The target was a rubrerythrin diiron-binding domain-containing protein from unclassified Bdellovibrionales.

Target sequence: MNMTEFTNVSNSASRVSSQNLNKNVDFYDIMDFAILKEEEAHDVLLGLCNKMENPDAKKALSRLASEELEHIKVLQKLIAGGPGNFKASKVKFEKYQEQEFSDVLKTDATVKEVLEFTIAKEKDSYLFYNDMARAYKDKETKETLVNLANLEKAHQARLEKIYFRYFQPN

Starting minibinder sequence: MDVRERFIELIYFQFDTLKEMKKVSKDSEKSKERFERRKAYVEAKIDNNYPEFGITEEEYLEFLDKLAAI

The two are predicted to dock like this:
Amino acid sequence: MNMTEFTNVSNSASRVSSQNLNKNVDFYDIMDFAILKEEEAHDVLLGLCNKMENPDAKKALSRLASEELEHIKVLQKLIAGGPGNFKASKVKFEKYQEQEFSDVLKTDATVKEVLEFTIAKEKDSYLFYNDMARAYKDKETKETLVNLANLEKAHQARLEKIYFRYFQPN
Amino acid sequence: MDVRERFIELIYFQFDTLKEMKKVSKDSEKSKERFERRKAYVEAKIDNNYPEFGITEEEYLEFLDKLAAI
């Protein structure tokens, strides 16, 4: 599988954006990263949808991709509200940048391998949104981010169901 | 919804993100640089992917015009 079909531009620009930032990570750096991560997940899920033949799998993957766009809407609202008392130092930002799709999937990755990596990235998203929630004091915002984290955990479970059905049937 | 429609939807989401970042871009050199990097990223995404996702040259040019206005 050619990475151009999944994340080529997104991965390349995302790495440049992260690598060119100064060492003082702030609220807007974290929000930009969160949105780029959701965009990357959307692109990969859509690519998986395009490569799967089974109509039920295609429909499930398309719905997952659409849900990642809804997560972007939540993040856009947080950006519009500004940083407030957000404690960027409570987010382990470098941890979530360790393995991007382009670093692992630059070769002829199989649909199975792309799906496995995507499942792992949904788990990272769950952890990331919980860290973001800890960085806020406002109860309503913390609950919003915990809900996003739980939605990402549900995405992991839904992708695992597809994986089990089509690549590991036992 | 097909791959083309999903790509178009994502581009408009990226425009909305840029508009939010524009609001704070004057607050510091860091915010200005972040906005400009994000804008360049969106342009590159359109440039490198539009034929693959069934976007016409006319639509591509319209996207570039809209991006330039942000």
């Amino acid at each position: 599988m050619n990475m151009t079909e999944f994340t080529n531009v997104s991965n390349s620009a995302s790495r440049v954006s992260s690598q060119n930032l100064n060492k003082n990570v702030d609220f807007y750096d974290i929000m930009d990263f969160a949105i780029l991560k959701e965009e990357e997940a959307h692109d990969v899920l859509l690519g998986l949808c395009n490569k799967m033949e089974n109509p039920d799998a295609k429909k499930a993957l398309s719905r997952l991709a659409s849900e990642e766009l809804e997560h972007i809407k939540v993040l856009q609202k947080l950006i519009a509200g500004g940083p407030g008392n957000f404690k960027a130092s409570k987010v382990k930002f470098e941890k979530y940048q360790e393995q991007e799709f382009s670093d692992v999937l630059k070769t002829d990755a199989t649909v199975k391998e792309v799906l496995e990596f995507t499942i792992a990235k949904e788990k990272d998203s769950y952890l990331f949104y919980n860290d973001m929630a800890r960085a806020y004091k406002d109860k309503e915002t913390k609950e919003t981010l915990v809900n996003l984290a739980n939605l990402e955990k549900a995405h992991q479970a839904r992708l695992e169901k597809i994986y089990f059905r089509y690549f590991q049937p036992n | 919804m097909d791959v083309r429609e999903r790509f178009i939807e994502l581009i408009y989401f990226q425009f909305d993100t840029l508009k939010e970042m524009k609001k704070v871009s004057k607050d510091s050199e860091k915010s200005k640089e972040r906005f400009e990097r994000r804008k360049a990223y969106v342009e590159a995404k359109i440039d490198n992917n539009y034929p693959e996702f069934g976007i016409t040259e006319e639509e591509y040019l319209e996207f570039l015009d809209k991006l330039a206005a942000i």

All structures here were modelled, and the binding outcomes drawn from them were computed rather than measured.

Round 1 changed the binder's lysine 45 to methionine, and the design ranked far lower. Lys45, on the second helix, had formed a salt bridge with the target's Asp43. Methionine is similar in length but uncharged, and with it the binder could no longer be placed reliably on the target, suggesting that the charge pair mattered. The starting design remained the template for the next replacement.

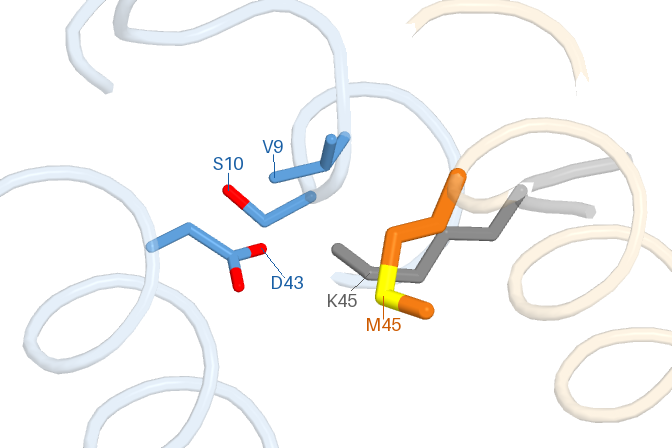
Lysine 45 to methionine, with the old side chain in gray, the new one in orange and the target's Val9, Ser10 and Asp43 in blue. Only one of the repeated predictions is pictured each time, with dashes for its possible hydrogen bonds; the discussion ignores those that don't recur across predictions.

Round 2 changed glutamate 52 to alanine, a replacement predicted to be helpful. Neither side chain made a lasting contact with the target from this spot on the binder's second helix, so the contacts did not explain the gain. Removing a negative charge near an acidic surface may have contributed. The Ala52 design became the template.

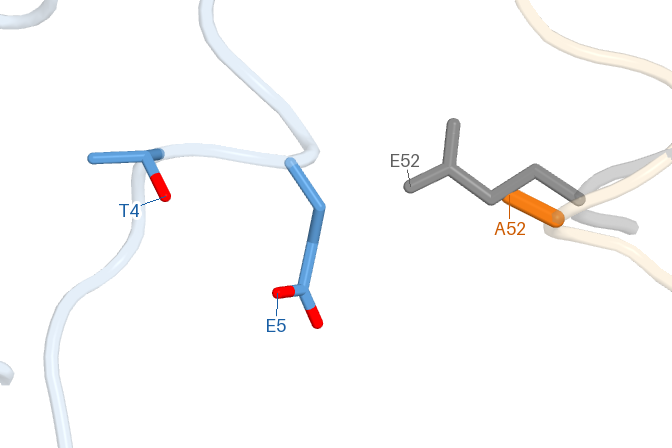
Glutamate 52 to alanine, shown with the target's Thr4 and Glu5.

In round 3, arginine 38 to glutamine gave what was expected to be a much weaker binder. From the second helix, Arg38 had formed salt bridges with the target's Asp32 and Glu39 while resting against its Leu36. Glutamine can donate hydrogen bonds, but it is shorter and neutral, probably a poor match for these carboxylates. No dependable binding arrangement emerged, and Arg38 was retained.

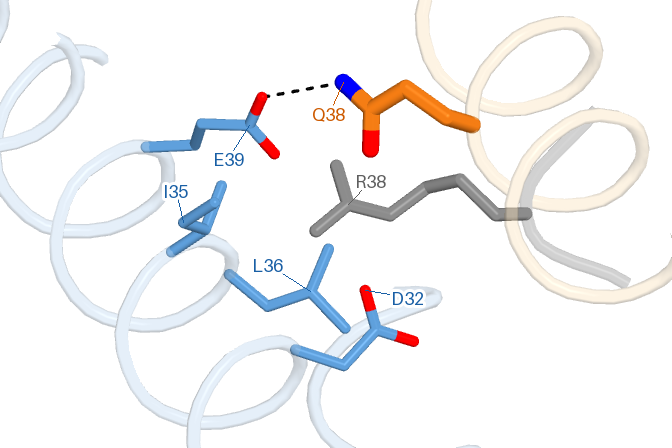
Arginine 38 to glutamine, shown with the target's Asp32, Ile35, Leu36 and Glu39.

Round 4 changed asparagine 49 to leucine, which ranked far below the template. Asn49, also on the second helix, had only grazed the target's Glu5 and Asn8, whereas leucine packed against its Phe6. The binder's Arg37, Asn48 and Ala52 also gained contacts, with the target's Asn20, Val9 and Met1 respectively. This added packing offered no explanation for the drop, and the replacement was discarded.

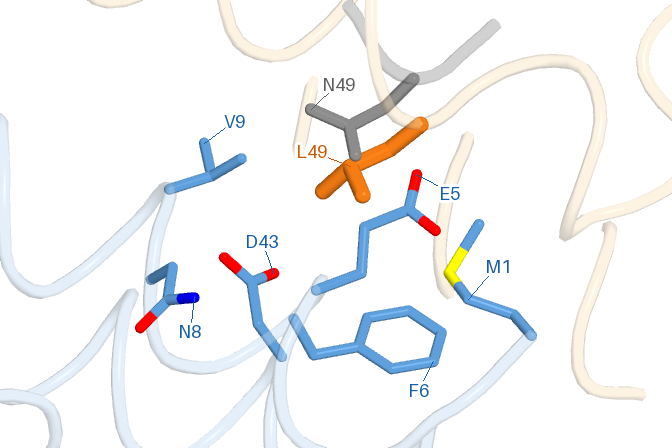
Asparagine 49 to leucine, shown with the target's Met1, Glu5, Phe6, Asn8, Val9 and Asp43.

Round 5 combined arginine 6 to lysine, methionine 21 to glutamate and phenylalanine 53 to isoleucine, a set predicted to be harmful. On the first helix, Arg6 had packed against the target's Leu46 and Ser66 and hydrogen-bonded to Ser62 and Ser66. Lysine still touched Ser66 but gave up the hydrogen bonds, pairing with the target's Glu70 instead. Met21 had brushed the target's Asp32, while Glu21 found no regular partner, and Ile53 lay against the target's Leu46 where Phe53 had met its Phe6.

The binder shifted as a whole. Its Glu9 traded packing on the target's Leu69 for a salt bridge with Lys73, its Leu10 left the target's Glu39 and met Ile72, and its Val3 lost the target's Asn50. No single replacement could be blamed, and none was kept.

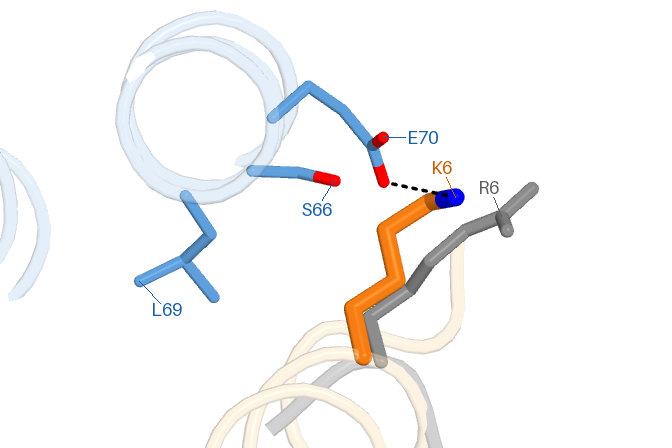
Arginine 6 to lysine, with the old binder laid onto the new pose and the target's Ser66, Leu69 and Glu70 drawn.

In round 6, lysine 30 to glutamate was predicted to be very harmful. Lys30, on the second helix, had formed salt bridges with the target's Asp26 and Asp29 and a hydrogen bond to the backbone of its Asn24. Glutamate lost these and brought a negative charge close to Asp26, so attraction had probably turned into repulsion. The template kept its lysine.

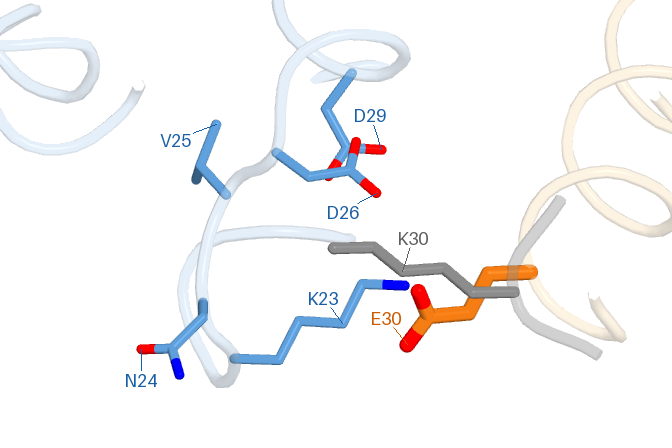
Lysine 30 to glutamate, shown with the target's Lys23, Asn24, Val25, Asp26 and Asp29.

Round 7 changed arginine 34 to glutamate, and the result ranked much lower. One helical turn beyond Lys30, Arg34 had paired with the same target residues, Asp26 and Asp29, and leaned on the target's Tyr28. With glutamate, the model settled on no trustworthy complex. This acidic patch seemed to call for positive partners, and Arg34 stayed.

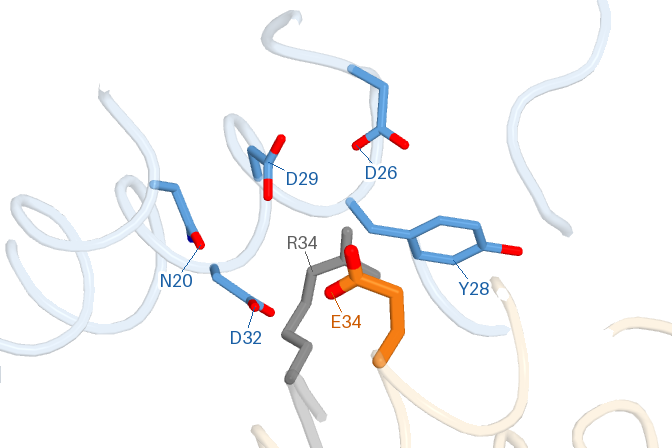
Arginine 34 to glutamate, shown with the target's Asn20, Asp26, Tyr28, Asp29 and Asp32.

Round 8 changed lysine 45 to arginine, yielding an expected much stronger binder. The salt bridge with the target's Asp43 persisted, and the binder's Phe53 gained packing against the target's Leu46. Arginine's flat guanidinium group reaches farther and offers more hydrogen-bond donors than lysine's amine, so it may have held the carboxylate in a better geometry. Taken with the methionine result, this suggested that both the charge and its shape counted. Arg45 joined Ala52 in the template.

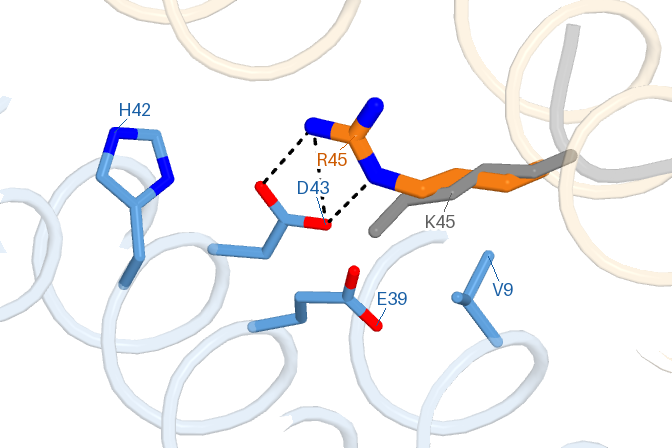
Lysine 45 to arginine, shown with the target's Val9, Glu39, His42 and Asp43.

Round 9 brought together arginine 6 to histidine, aspartate 16 to glutamate and lysine 66 to glutamate, which were predicted to be harmless as a group. His6 preserved the packing on the target's Leu46 and Ser66, added Ala65 and kept a hydrogen bond to Ser62, though not to Ser66. Binder residue 16 only skimmed the target's Gln76 in either form, and binder residue 66, on the third helix, had no persistent target contact. Position 6 apparently could manage without arginine, but the template was unchanged.

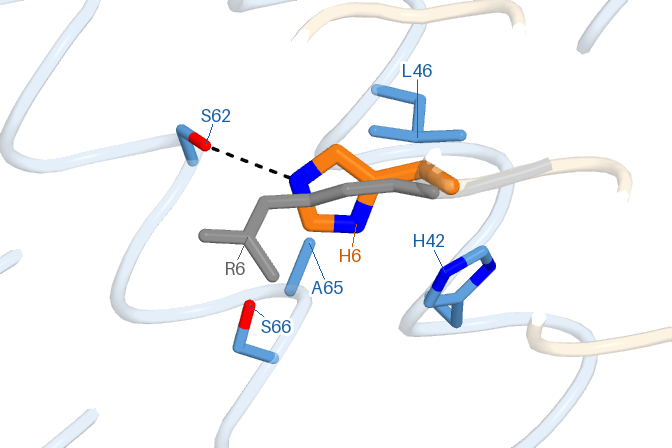
Arginine 6 to histidine, shown with the target's His42, Leu46, Ser62, Ala65 and Ser66.

Round 10 combined arginine 6 to tyrosine, glutamate 20 to threonine and arginine 37 to leucine, and the design ranked lower. Tyr6 lay against the target's Leu46 and Ser62 but made none of arginine's hydrogen bonds. Thr20, on the first helix, kept the contact with the target's Ala80 and added Ile79, while Leu37, on the second, hardly reached the target's Asn20, against which Arg37 had packed. The binder's Phe53 also lost the target's Leu46. Any of these changes could have contributed, and the set was dropped.

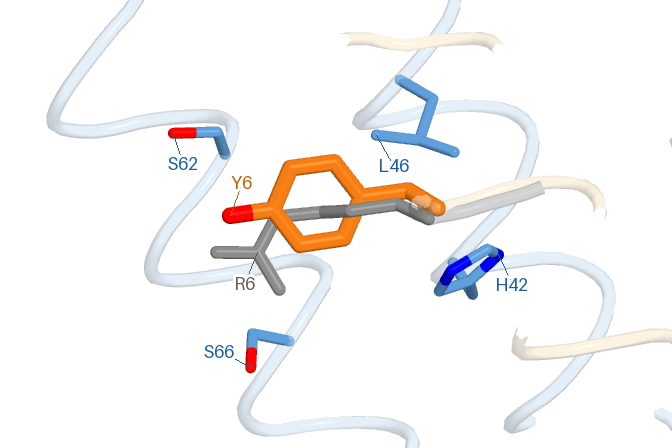
Arginine 6 to tyrosine, shown with the target's His42, Leu46, Ser62 and Ser66.

In round 11, arginine 38 to histidine produced an expected weaker binder. Histidine still touched the target's Leu36 and hydrogen-bonded to its Asp32, which the binder's Arg34 now packed against too. However, the salt bridges to Asp32 and Glu39 were gone. Like glutamine, histidine is shorter than arginine and usually neutral, pointing again to a need for a long, positive side chain. The template was left as it was.

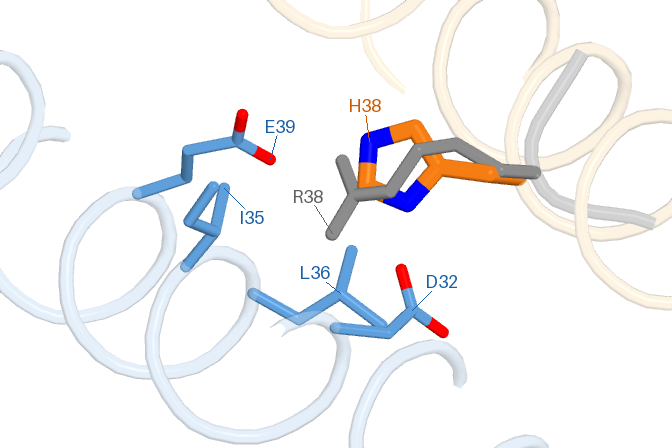
Arginine 38 to histidine, shown with the target's Asp32, Ile35, Leu36 and Glu39.

Round 12 combined arginine 6 to asparagine, phenylalanine 13 to tyrosine and arginine 38 to lysine, and the design ranked higher. The small amide of Asn6 kept hydrogen bonds to the target's Ser62 and Ser66, along with packing on Leu46. Tyr13, on the first helix, covered the target's Leu69, Ile72 and Lys73 as phenylalanine had, and packed against Gln76 in place of a backbone hydrogen bond. Lys38 let go of the target's Asp32 and Leu36 but retained the salt bridge to Glu39, which histidine had lost.

Elsewhere, the binder's Met1 gained a backbone hydrogen bond to the target's Ser62, and its Tyr41 and Arg45 packed against the target's Glu39 and Asp43 respectively. Its Thr17 lost a hydrogen bond to the target's Gln76. The credit could not be divided among the replacements, and all three entered the template.

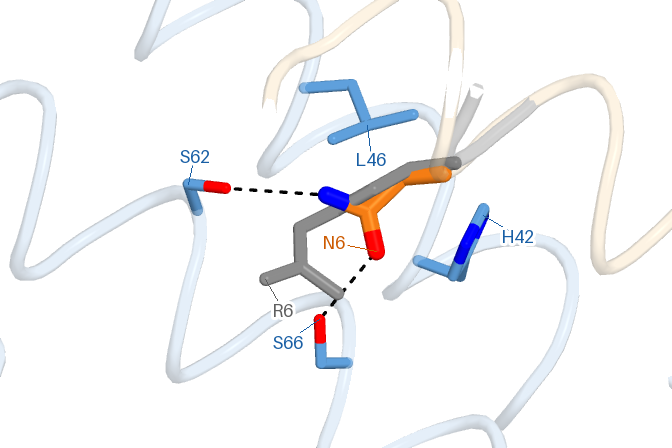
Arginine 6 to asparagine, shown with the target's His42, Leu46, Ser62 and Ser66.

Round 13 changed glutamate 9 to glycine, and the design ranked about level with the template. Glu9, on the first helix, had rested against the target's Leu69, a contact that vanished with the side chain. It apparently contributed little, perhaps because the binder's Tyr13 also covered that leucine. Glycine was not adopted.

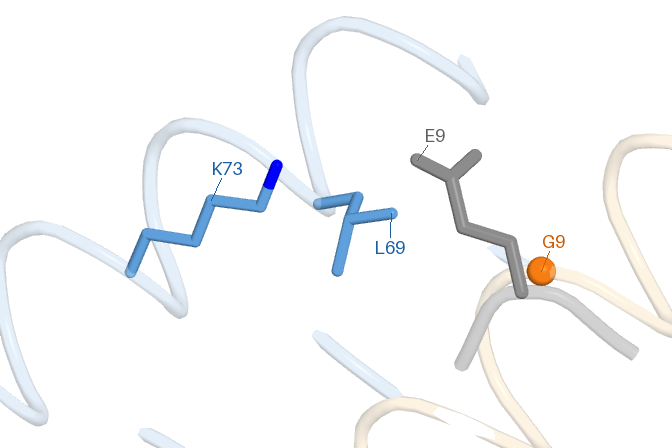
Glutamate 9 to glycine, shown with the target's Leu69 and Lys73.

In round 14, tyrosine 41 to glutamine was predicted to be harmless. The ring had packed from the second helix against the target's Ala13, Leu36 and Glu39, whereas glutamine merely brushed Ala13, Ser17 and Leu36. The binder's Phe7 gained a contact with the target's Asp43, possibly offsetting the loss. The ring seemed dispensable, though with no gain it remained in the template.

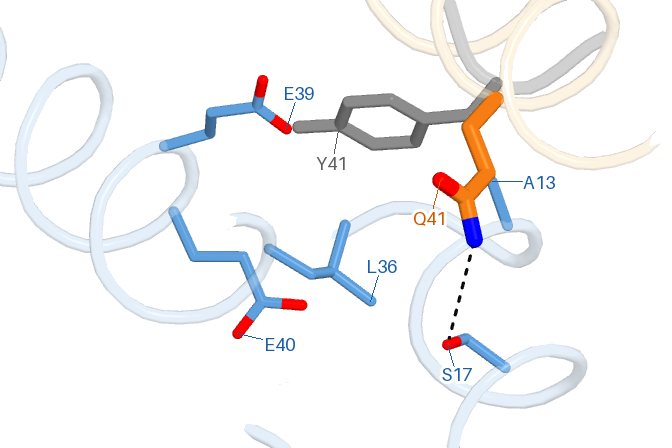
Tyrosine 41 to glutamine, shown with the target's Ala13, Ser17, Leu36, Glu39 and Glu40.

Round 15 changed aspartate 2 to glycine, with no real change in rank. This residue sat in the loop before the binder's first helix and made only glancing contact with the target's Ser62 in either form, so there was probably little to lose. Asp2 was kept.

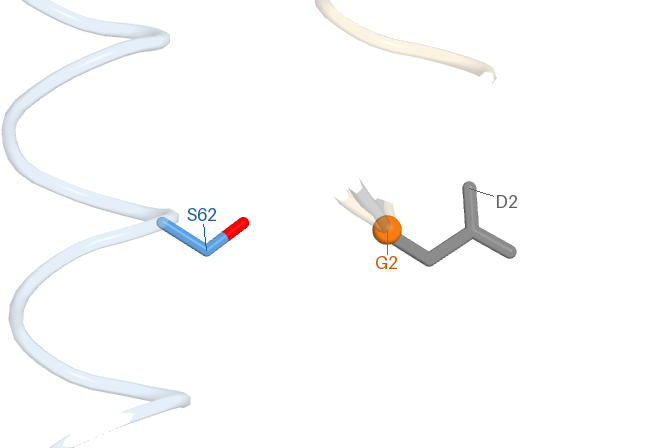
Aspartate 2 to glycine, shown with the target's Ser62.

In round 16, valine 3 to leucine was predicted to be harmful. Both side chains packed from the start of the first helix against the target's Leu46, Cys49 and Asn50, but other contacts moved. The binder's Leu10 and Gln14 gained packing on the target's Leu69 and Glu39 respectively, and its Tyr13 exchanged packing on the target's Gln76 for a backbone hydrogen bond. Its Tyr41 lost the target's Glu39, and its Ala52 lost a backbone hydrogen bond to the target's Asn50. The larger leucine may have nudged the helices out of their better fit, and valine stayed.

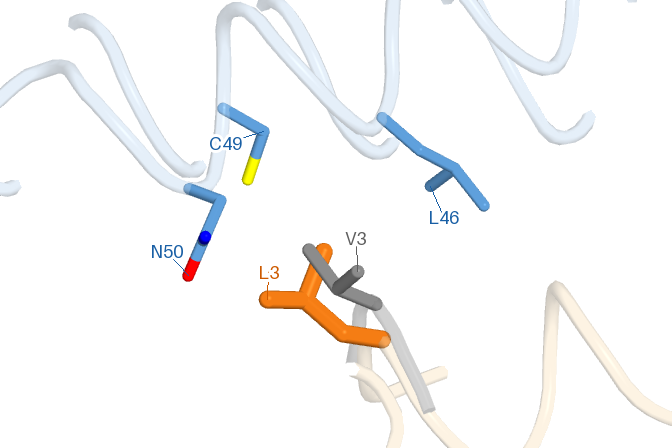
Valine 3 to leucine, shown with the target's Leu46, Cys49 and Asn50.

Round 17 changed asparagine 49 to leucine on the current template, and the design ranked about the same. Asn49 had lightly touched the target's Met1, Glu5 and Val9. Leucine packed against the target's Glu5, Phe6 and Asp43, while the binder's Leu10 lost contact with the target's Glu39. The same replacement had ranked far lower in round 4, so its effect seemed to depend on the rest of the binder. It was not carried forward.

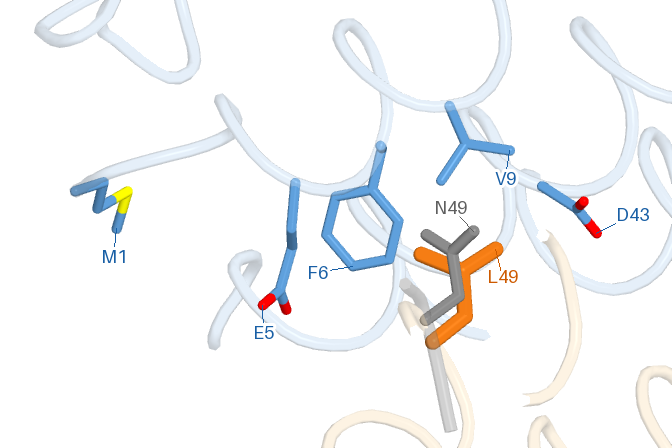
Asparagine 49 to leucine, shown with the target's Met1, Glu5, Phe6, Val9 and Asp43.

The best design was the template from round 12, carrying Asn6, Tyr13, Lys38, Arg45 and Ala52. It ranked far higher than the starting design, and its interface was predicted with confidence.

Final sequence: MDVRENFIELIYYQFDTLKEMKKVSKDSEKSKERFERKKAYVEARIDNNYPAFGITEEEYLEFLDKLAAI

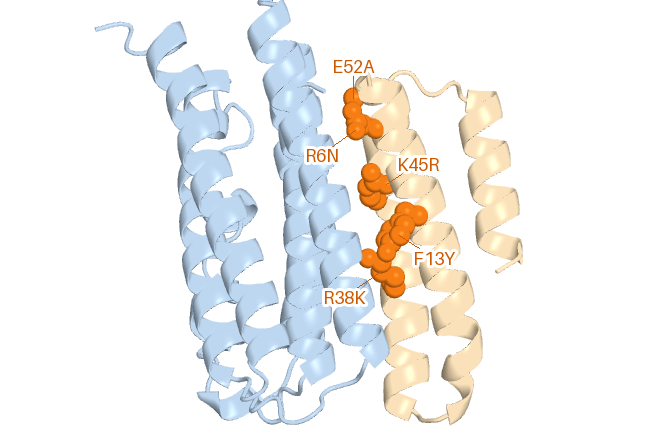
The final complex, with the target in pale blue, the binder in pale orange and the side chains that differ from the start as orange spheres.

Above all, the predictions favored long, positive side chains on the binder's second helix, facing the target's acidic residues. In the final model, the binder's Lys30 paired with the target's Asp26 and Asp29, Arg34 and Arg37 with Asp32, Lys38 with Glu39, and Arg45 with Asp43. Arginine was clearly preferred at position 45, while either arginine or lysine served at 38. Negative charge at 30 or 34 and the neutral replacements at 38 or 45 were the changes to avoid.

On the first helix, the predictions favored compact valine over leucine at position 3, against the target's Leu46, Cys49 and Asn50. They appeared to favor a side chain at position 6 that hydrogen-bonded to the target's Ser62, although that position was never varied alone. An aromatic ring at 13 covered the target's Leu69, Ile72 and Lys73 in both the starting and final designs. Alanine was preferred to glutamate at 52, positions 2, 9 and 41 tolerated smaller side chains, and extra hydrophobic packing at 49 brought no predicted benefit.